Q: The target is holo-[acyl-carrier-protein] synthase from Actinomycetota.

Target sequence: MIVGIGTDLVVIDRFEEMLARRPGIAQRLLTERELELSVESQAARFSAKEALAKALGSPGGMRWLDCEVVKTDDGVPSFVASGTVRARIEELGIERIHLSISHDGDYATTMVVCEK

Starting minibinder: DDDWDDDEDEGVPPRIWRMQRRVMDRVIARLDTPDRRAVRRLVYRAMKRNIREAYLLDRQFRSLQ

In silico complex, binder last:
Amino acid sequence: MIVGIGTDLVVIDRFEEMLARRPGIAQRLLTERELELSVESQAARFSAKEALAKALGSPGGMRWLDCEVVKTDDGVPSFVASGTVRARIEELGIERIHLSISHDGDYATTMVVCEK
Amino acid sequence: DDDWDDDEDEGVPPRIWRMQRRVMDRVIARLDTPDRRAVRRLVYRAMKRNIREAYLLDRQFRSLQ
Repeated sequence: MIVGIGTDLVVIDRFEEMLARRPGIAQRLLTERELELSVESQAARFSAKEALAKALGSPGGMRWLDCEVVKTDDGVPSFVASGTVRARIEELGIERIHLSISHDGDYATTMVVCEK
Repeated sequence: DDDWDDDEDEGVPPRIWRMQRRVMDRVIARLDTPDRRAVRRLVYRAMKRNIREAYLLDRQFRSLQ
């Protein structure tokens, strides 16, 4: 049963401009491992976290660093959740979270679907 | 699949809609539900709404700068 759906669109150049304008902001949005990626990949990961928050009902108090976007062995992106994000997932009884990411030029888009 | 291609609305570029379709198709393929057509329709509407809102707000923000 689907519990939540979230999607997001990020303008990669605008994400890069935000990082340049606000020193230190990236460390509040992304884990150390995520920060090692290209700016394009970082924008996509941030967008994935935005989509996840929407799929979880946009609860207050969720921390960006309580989730990390990783790749599985077959190259599929997925979330590793802890802290506030894990607590919300457990609260909703979510058993599976599906994440998909696509890049095309200036944009990346993400989709998250949560199932019981 | 192109049944939902009536959204030239408000100038969202076609390549953004193609990206949307790709992410939707990937997620739908992994769902464990017997009613994929109904689920696809709901997911597609939610996705289009969110992208349209984000794109239009971005354009409005730029015009106020």

A: However plausible they seem, the structures and binding effects described here are predictions, not measurements.

Q: What happens in the first trial, with the binder swaps R26I and N50M?

A: Predicted affinity is about the same, so the start remains the best design so far. In the binder's first helix, I26 still meets target S100 but loses arginine's hydrogen bond to the target I101 backbone. In the second helix, M50 reaches target G6 as well as T7. The effects may cancel, or both may be small.

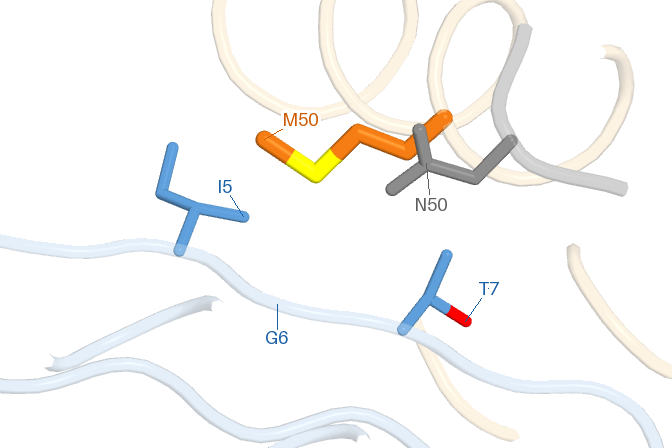
N50M is shown near target I5, G6 and T7, with the old side chain gray, the new one orange and target residues blue. These views use one predicted model apiece and draw its polar contacts as dashes; a bond that most other predictions lack is treated as absent in the text.

Q: What about N50H alone?

A: It is level by the score and is not kept. Histidine lies against target T7 just as asparagine does, suggesting that this spot accepts several shapes.

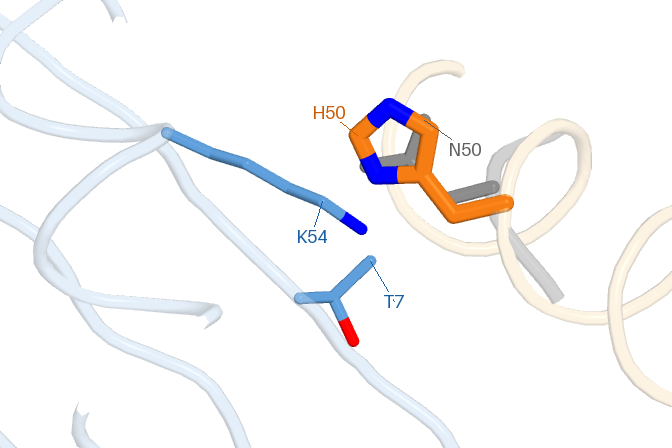
N50H is shown with target T7 and K54.

Q: How does Q20I fare in the first helix?

A: Predicted affinity hardly moves, so Q20 stays. Glutamine's hydrogen bond to target T109 gives way to a glancing contact, while binder R62 replaces R15 in a salt bridge with target D106. That hydrogen bond appears dispensable.

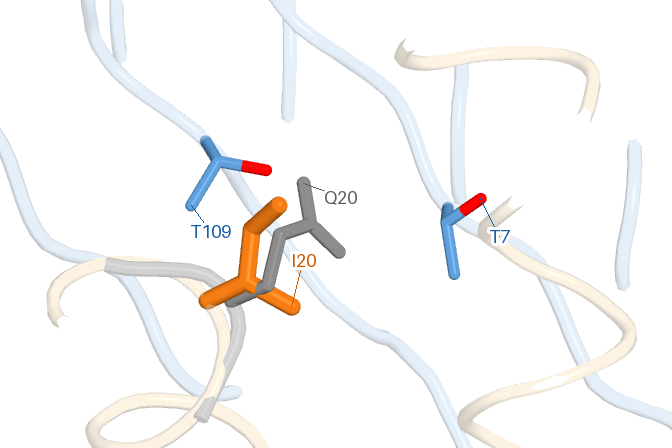
Q20I is shown with target T7 and T109.

Q: And I16V?

A: The score does not separate it from the start, which stands. Valine is one carbon smaller but still rests against target L9 and Y107, so the extra carbon probably adds little.

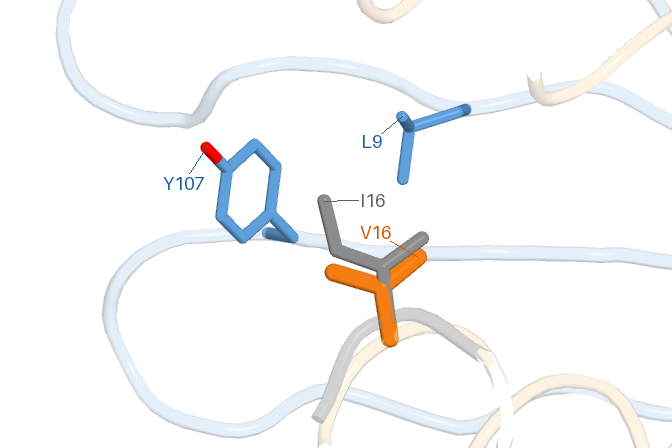
I16V is shown beside target L9 and Y107.

Q: What does M19I do?

A: Predicted affinity is essentially unchanged, and M19 stays. Methionine lies across target S102, H103, D104 and Y107. Isoleucine trades D104 for T109 and keeps the rest, so another hydrophobic side chain seems able to cover this patch.

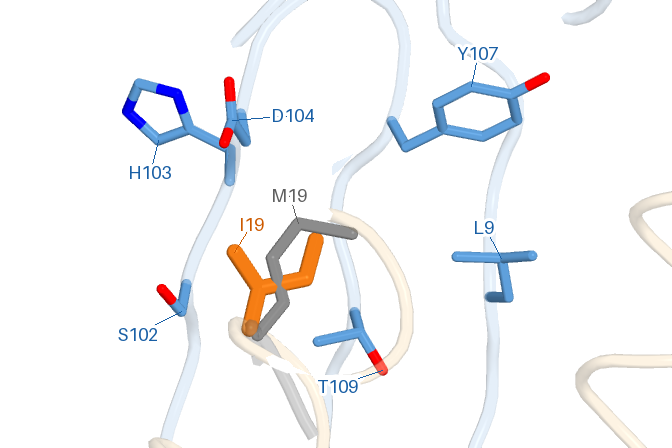
M19I is shown among target S102, H103, D104, Y107 and T109.

Q: What comes of M19K together with L31R?

A: The pair is inferior by the score and is dropped. Beforehand, binder M19 covers the patch around target Y107, and L31, in the binder's loop, meets target H98, V113 and E115. The variant cannot be placed reliably on the target, so its contacts are unknown. Putting charges into packed positions could be costly, but neither swap can be singled out.

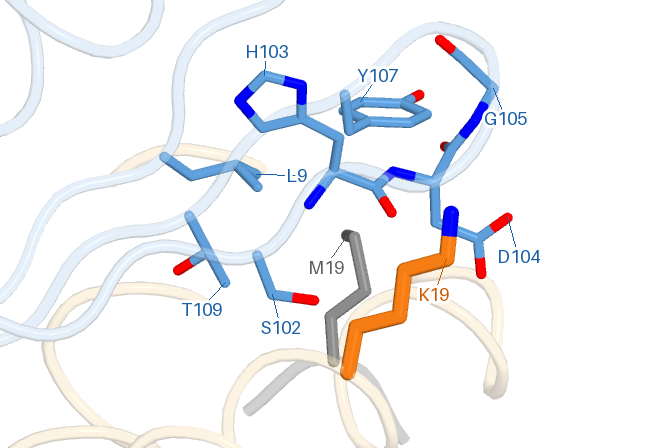
M19K is laid onto the earlier design's pose, near target S102, H103, D104 and Y107.

Q: How about M24A with V39A?

A: Predicted affinity is higher, making this the best design so far. Binder M24 leans on target M111, and binder V39, in the second helix, on target I2; the alanines only graze those partners. Binder M19 gains target T109, while binder M47 loses target T7. These contacts do not readily explain the gain. Alanine favors helices and might let them settle more comfortably, but the credit belongs to the pair.

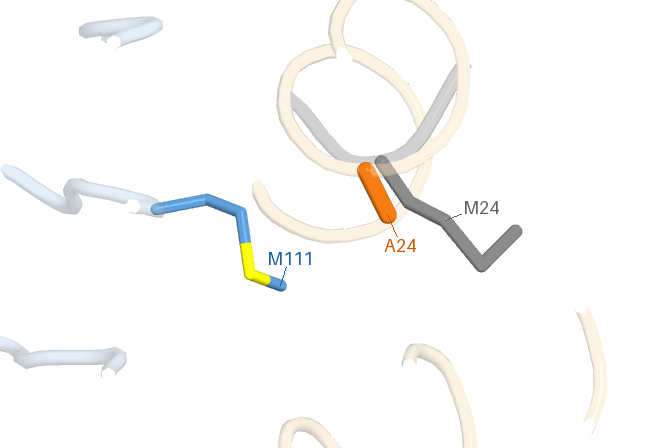
M24A is shown next to target M111.

Q: With those alanines carried forward, what do R30M and D58S do?

A: They leave predicted affinity about where it is and are not adopted. Binder R30 hydrogen-bonds to the target L99 backbone, whereas methionine rests on target H98. Binder D58 contacts target V11, forms a salt bridge with R14 and hydrogen-bonds to Y107, whereas serine only brushes target L9, V11 and R14. New contacts elsewhere, such as binder I16 with target L9, may compensate.

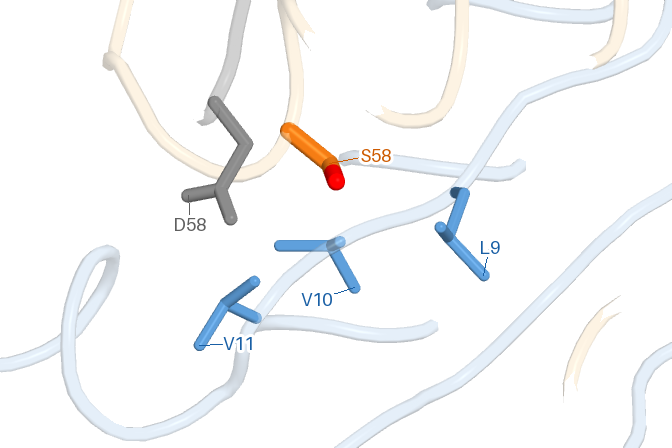
D58S is shown near target L9, V10 and V11, with the old binder laid onto the new pose.

Q: What about V43P and F61D, both in the second helix?

A: Predicted affinity is lower, so both are discarded. Proline keeps valine's contact with target M111 and adds I5, and aspartate turns phenylalanine's packing against target R14 into a salt bridge. Those contacts do not account for the decline. A likely cost is proline's disruption of helical hydrogen bonding, though this trial does not separate the swaps.

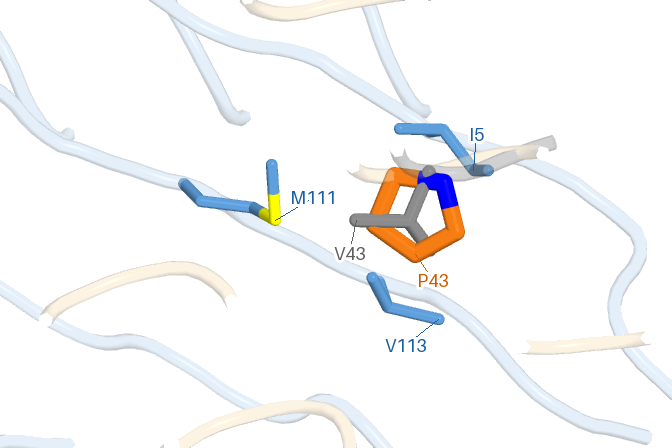
V43P is shown with target I5, M111 and V113.

Q: How does A54I turn out?

A: It is superior by the score and becomes the best design so far. In the second helix, alanine meets target L9, while isoleucine meets target D8. Binder I16 and F61 now reach target L9, and F61 also reaches target V11, as binder D58 loses its links to target V11, R14 and Y107. The added hydrophobic packing may outweigh the lost polar bonds.

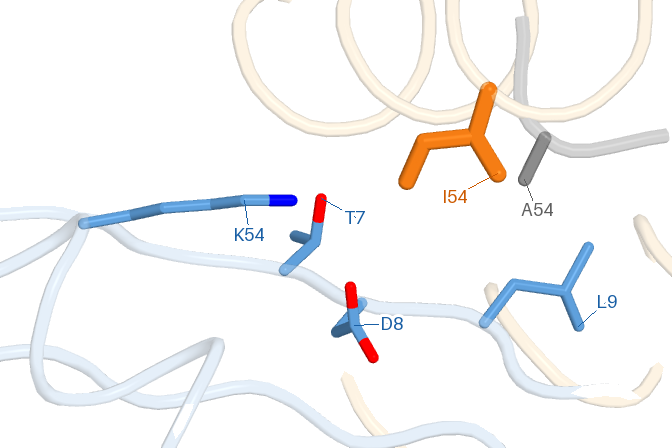
A54I is shown with target T7, D8, L9 and K54.

Q: And D58G on that design?

A: Predicted affinity is similar, and D58 is retained. Neither residue has a lasting contact with the target here, which may explain the tie. The binder's tail finds new partners, including target F46, E50 and W64, without apparent benefit.

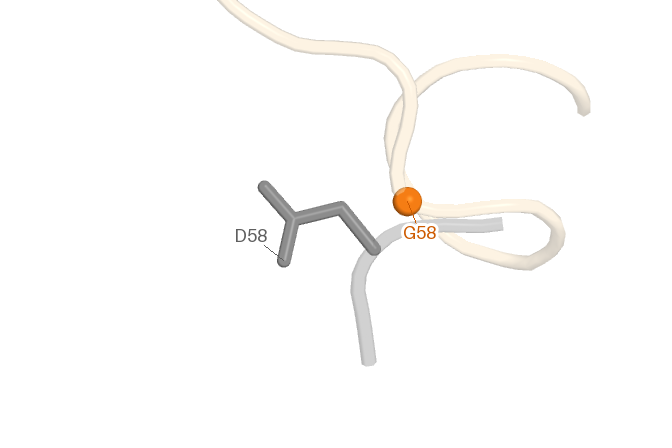
D58G is shown with no target residue close enough to draw.

Q: What happens with Q20G and D32F?

A: Predicted affinity is higher, and both join the best design so far. Glycine gives up glutamine's hydrogen bond to target T109 and scarcely reaches it. In the loop, F32 loses aspartate's salt bridge with target R96 but still lies against it and keeps a backbone hydrogen bond to target E115. Binder V23 gains a backbone hydrogen bond to target S100 and contact with T110, so the first helix may sit more snugly. Either swap could contribute.

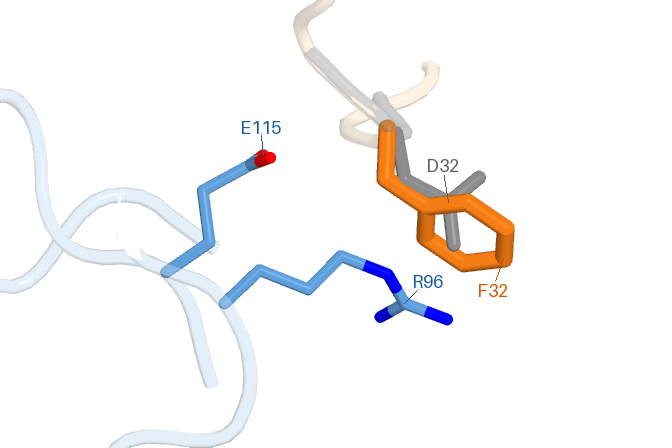
D32F is shown with target R96 and E115.

Q: What is the effect of V23M?

A: Predicted affinity is far lower, so V23 stays. Valine nestles among the target strand residues S100, I101, S102, T109, T110 and M111. Methionine keeps all but M111, while nearby binder M19 loses target H103 and Y107. The longer side chain probably fits poorly and disturbs the seating of the helix.

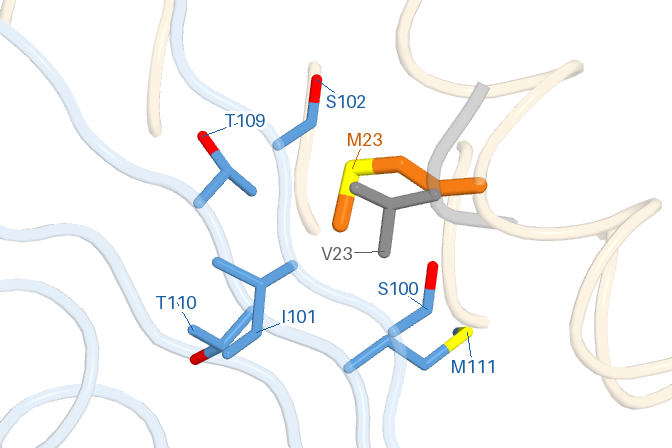
V23M is shown among target S100, I101, S102, T109, T110 and M111.

Q: And G20N?

A: It is inferior by the score, and glycine remains. Asparagine makes fuller contact with target T109 and hydrogen-bonds to it, but binder V23 loses its backbone bond to target S100, and binder M19 loses target Y107. Leaving room here seems more useful than bonding to T109, consistent with the earlier tie between glutamine and isoleucine, both much larger than glycine.

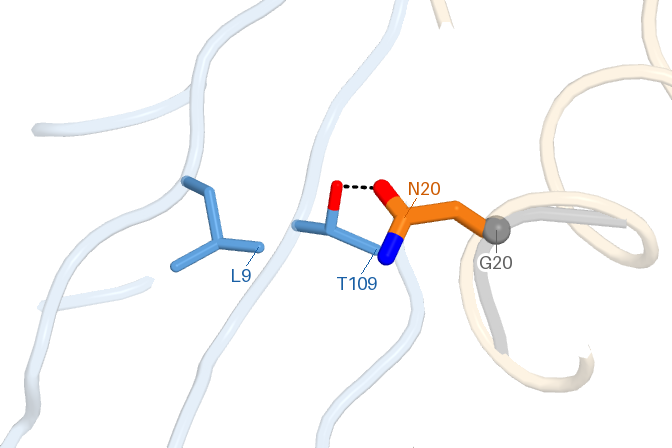
G20N is shown near target L9 and T109.

Q: How do R15N and D58Y fare together?

A: They are far inferior by the score and are rejected. Binder N15 still touches target D104 but lacks arginine's salt bridge. Binder Y58 lies against target V11 and R14 without aspartate's salt bridge to R14 or hydrogen bond to target Y107. Since serine and glycine are tolerated at position 58 in earlier designs, losing R15 or adding tyrosine's bulk may matter more than losing the aspartate. The trial cannot tell which.

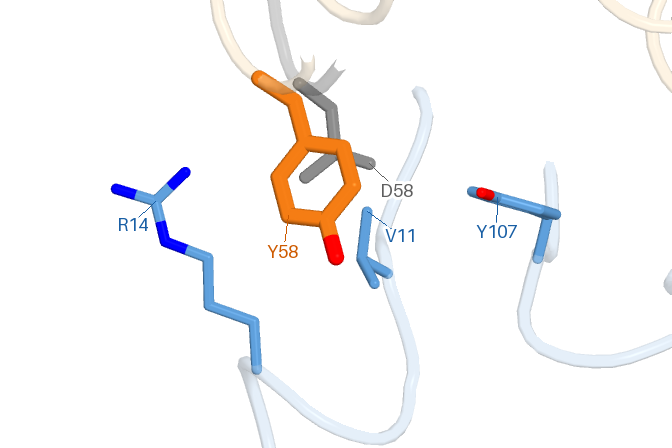
D58Y is shown with target V11, R14 and Y107.

Q: What does F61D do by itself?

A: Predicted affinity holds roughly steady, and F61 stays. Phenylalanine rests against target R14, while aspartate finds no stable partner, so that contact seems minor. This points toward proline as the trouble in the V43P and F61D pair, although the surrounding design differs.

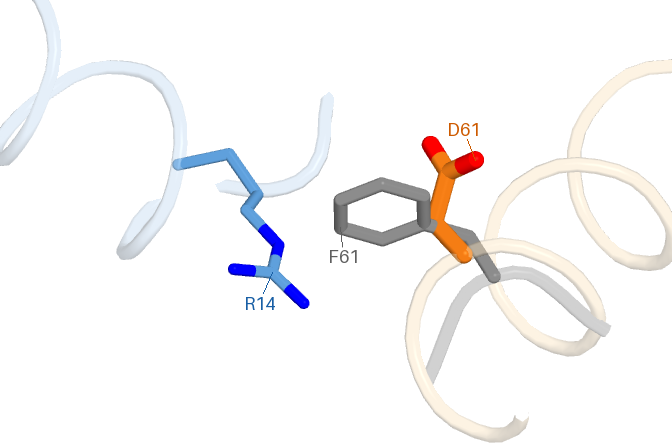
F61D is shown beside target R14.

Q: What about F32R in the loop?

A: It ties by the score, so F32 is kept. Both residues lie against target R96 and bond through their backbone to target E115, although arginine brings a like charge near R96. The backbone bond may matter more than the side chain's identity.

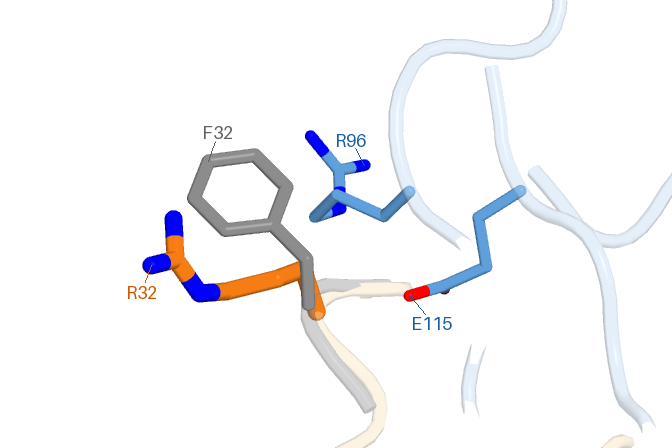
F32R is shown with target R96 and E115.

Q: And I54A?

A: Predicted affinity is higher, and alanine is adopted. Isoleucine now touches target D8 and L9; alanine keeps only L9, and binder N50 loses a hydrogen bond to the target D8 backbone. The contacts do not explain the gain. Because A54I is favored before Q20G and D32F arrive, the preferred size here may depend on how the rest of the binder sits.

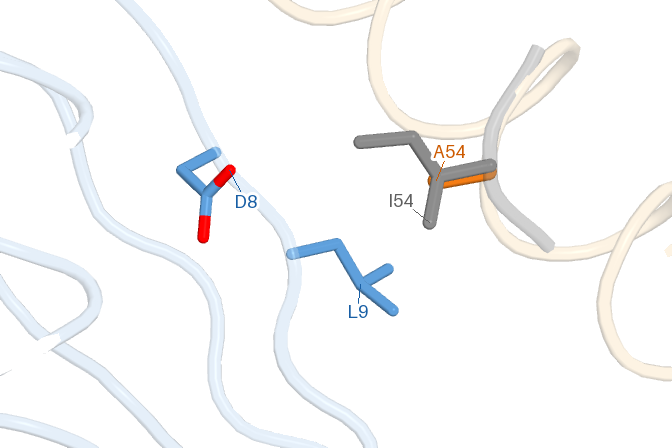
I54A is shown with target D8 and L9.

Q: Which design is best overall?

A: The one from that last trial, whose predicted affinity is far higher than the start's and whose interface is modelled with confidence. It carries Q20G, M24A, D32F and V39A, with position 54 back at alanine.

Final sequence: DDDWDDDEDEGVPPRIWRMGRRVADRVIARLFTPDRRAARRLVYRAMKRNIREAYLLDRQFRSLQ

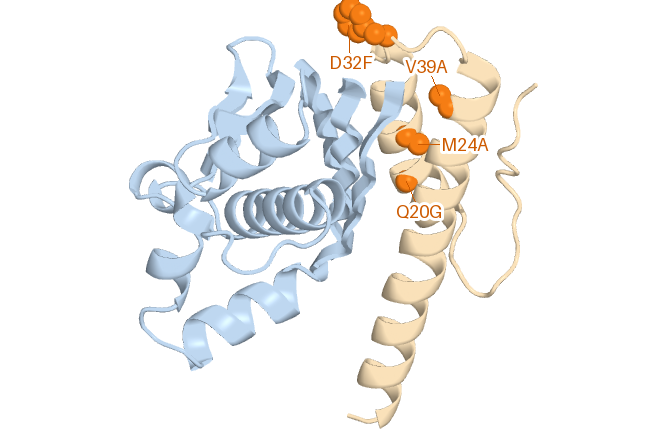
The final complex has the target in pale blue and the binder in pale orange, with side chains that differ from the start as orange spheres.

Q: What does this target want from a binder?

A: The predictions favor two helices lying closely against the target's strands. On the binder's first helix, they favor compact valine at 23, glycine at 20 and a hydrophobic residue at 19, with R15 paired to target D104. Binder V27, L31, L42, V43 and M47 provide hydrophobic cover around target I2, I5, M111 and V113, and alanines at binder positions 24 and 39 are favored as a pair. The loop holds target E115 through its backbone. Binder positions 16, 32, 50 and 61 tolerate the single swaps tried, 58 accepts aspartate or something smaller, and the preference at 54 depends on context.

The predictions disfavor methionine at 23, asparagine at 20, positive charges at 19 and 31 together, R15N combined with D58Y, and probably proline within the second helix. Overall, they appear to reward a close fit more than an extra side-chain hydrogen bond.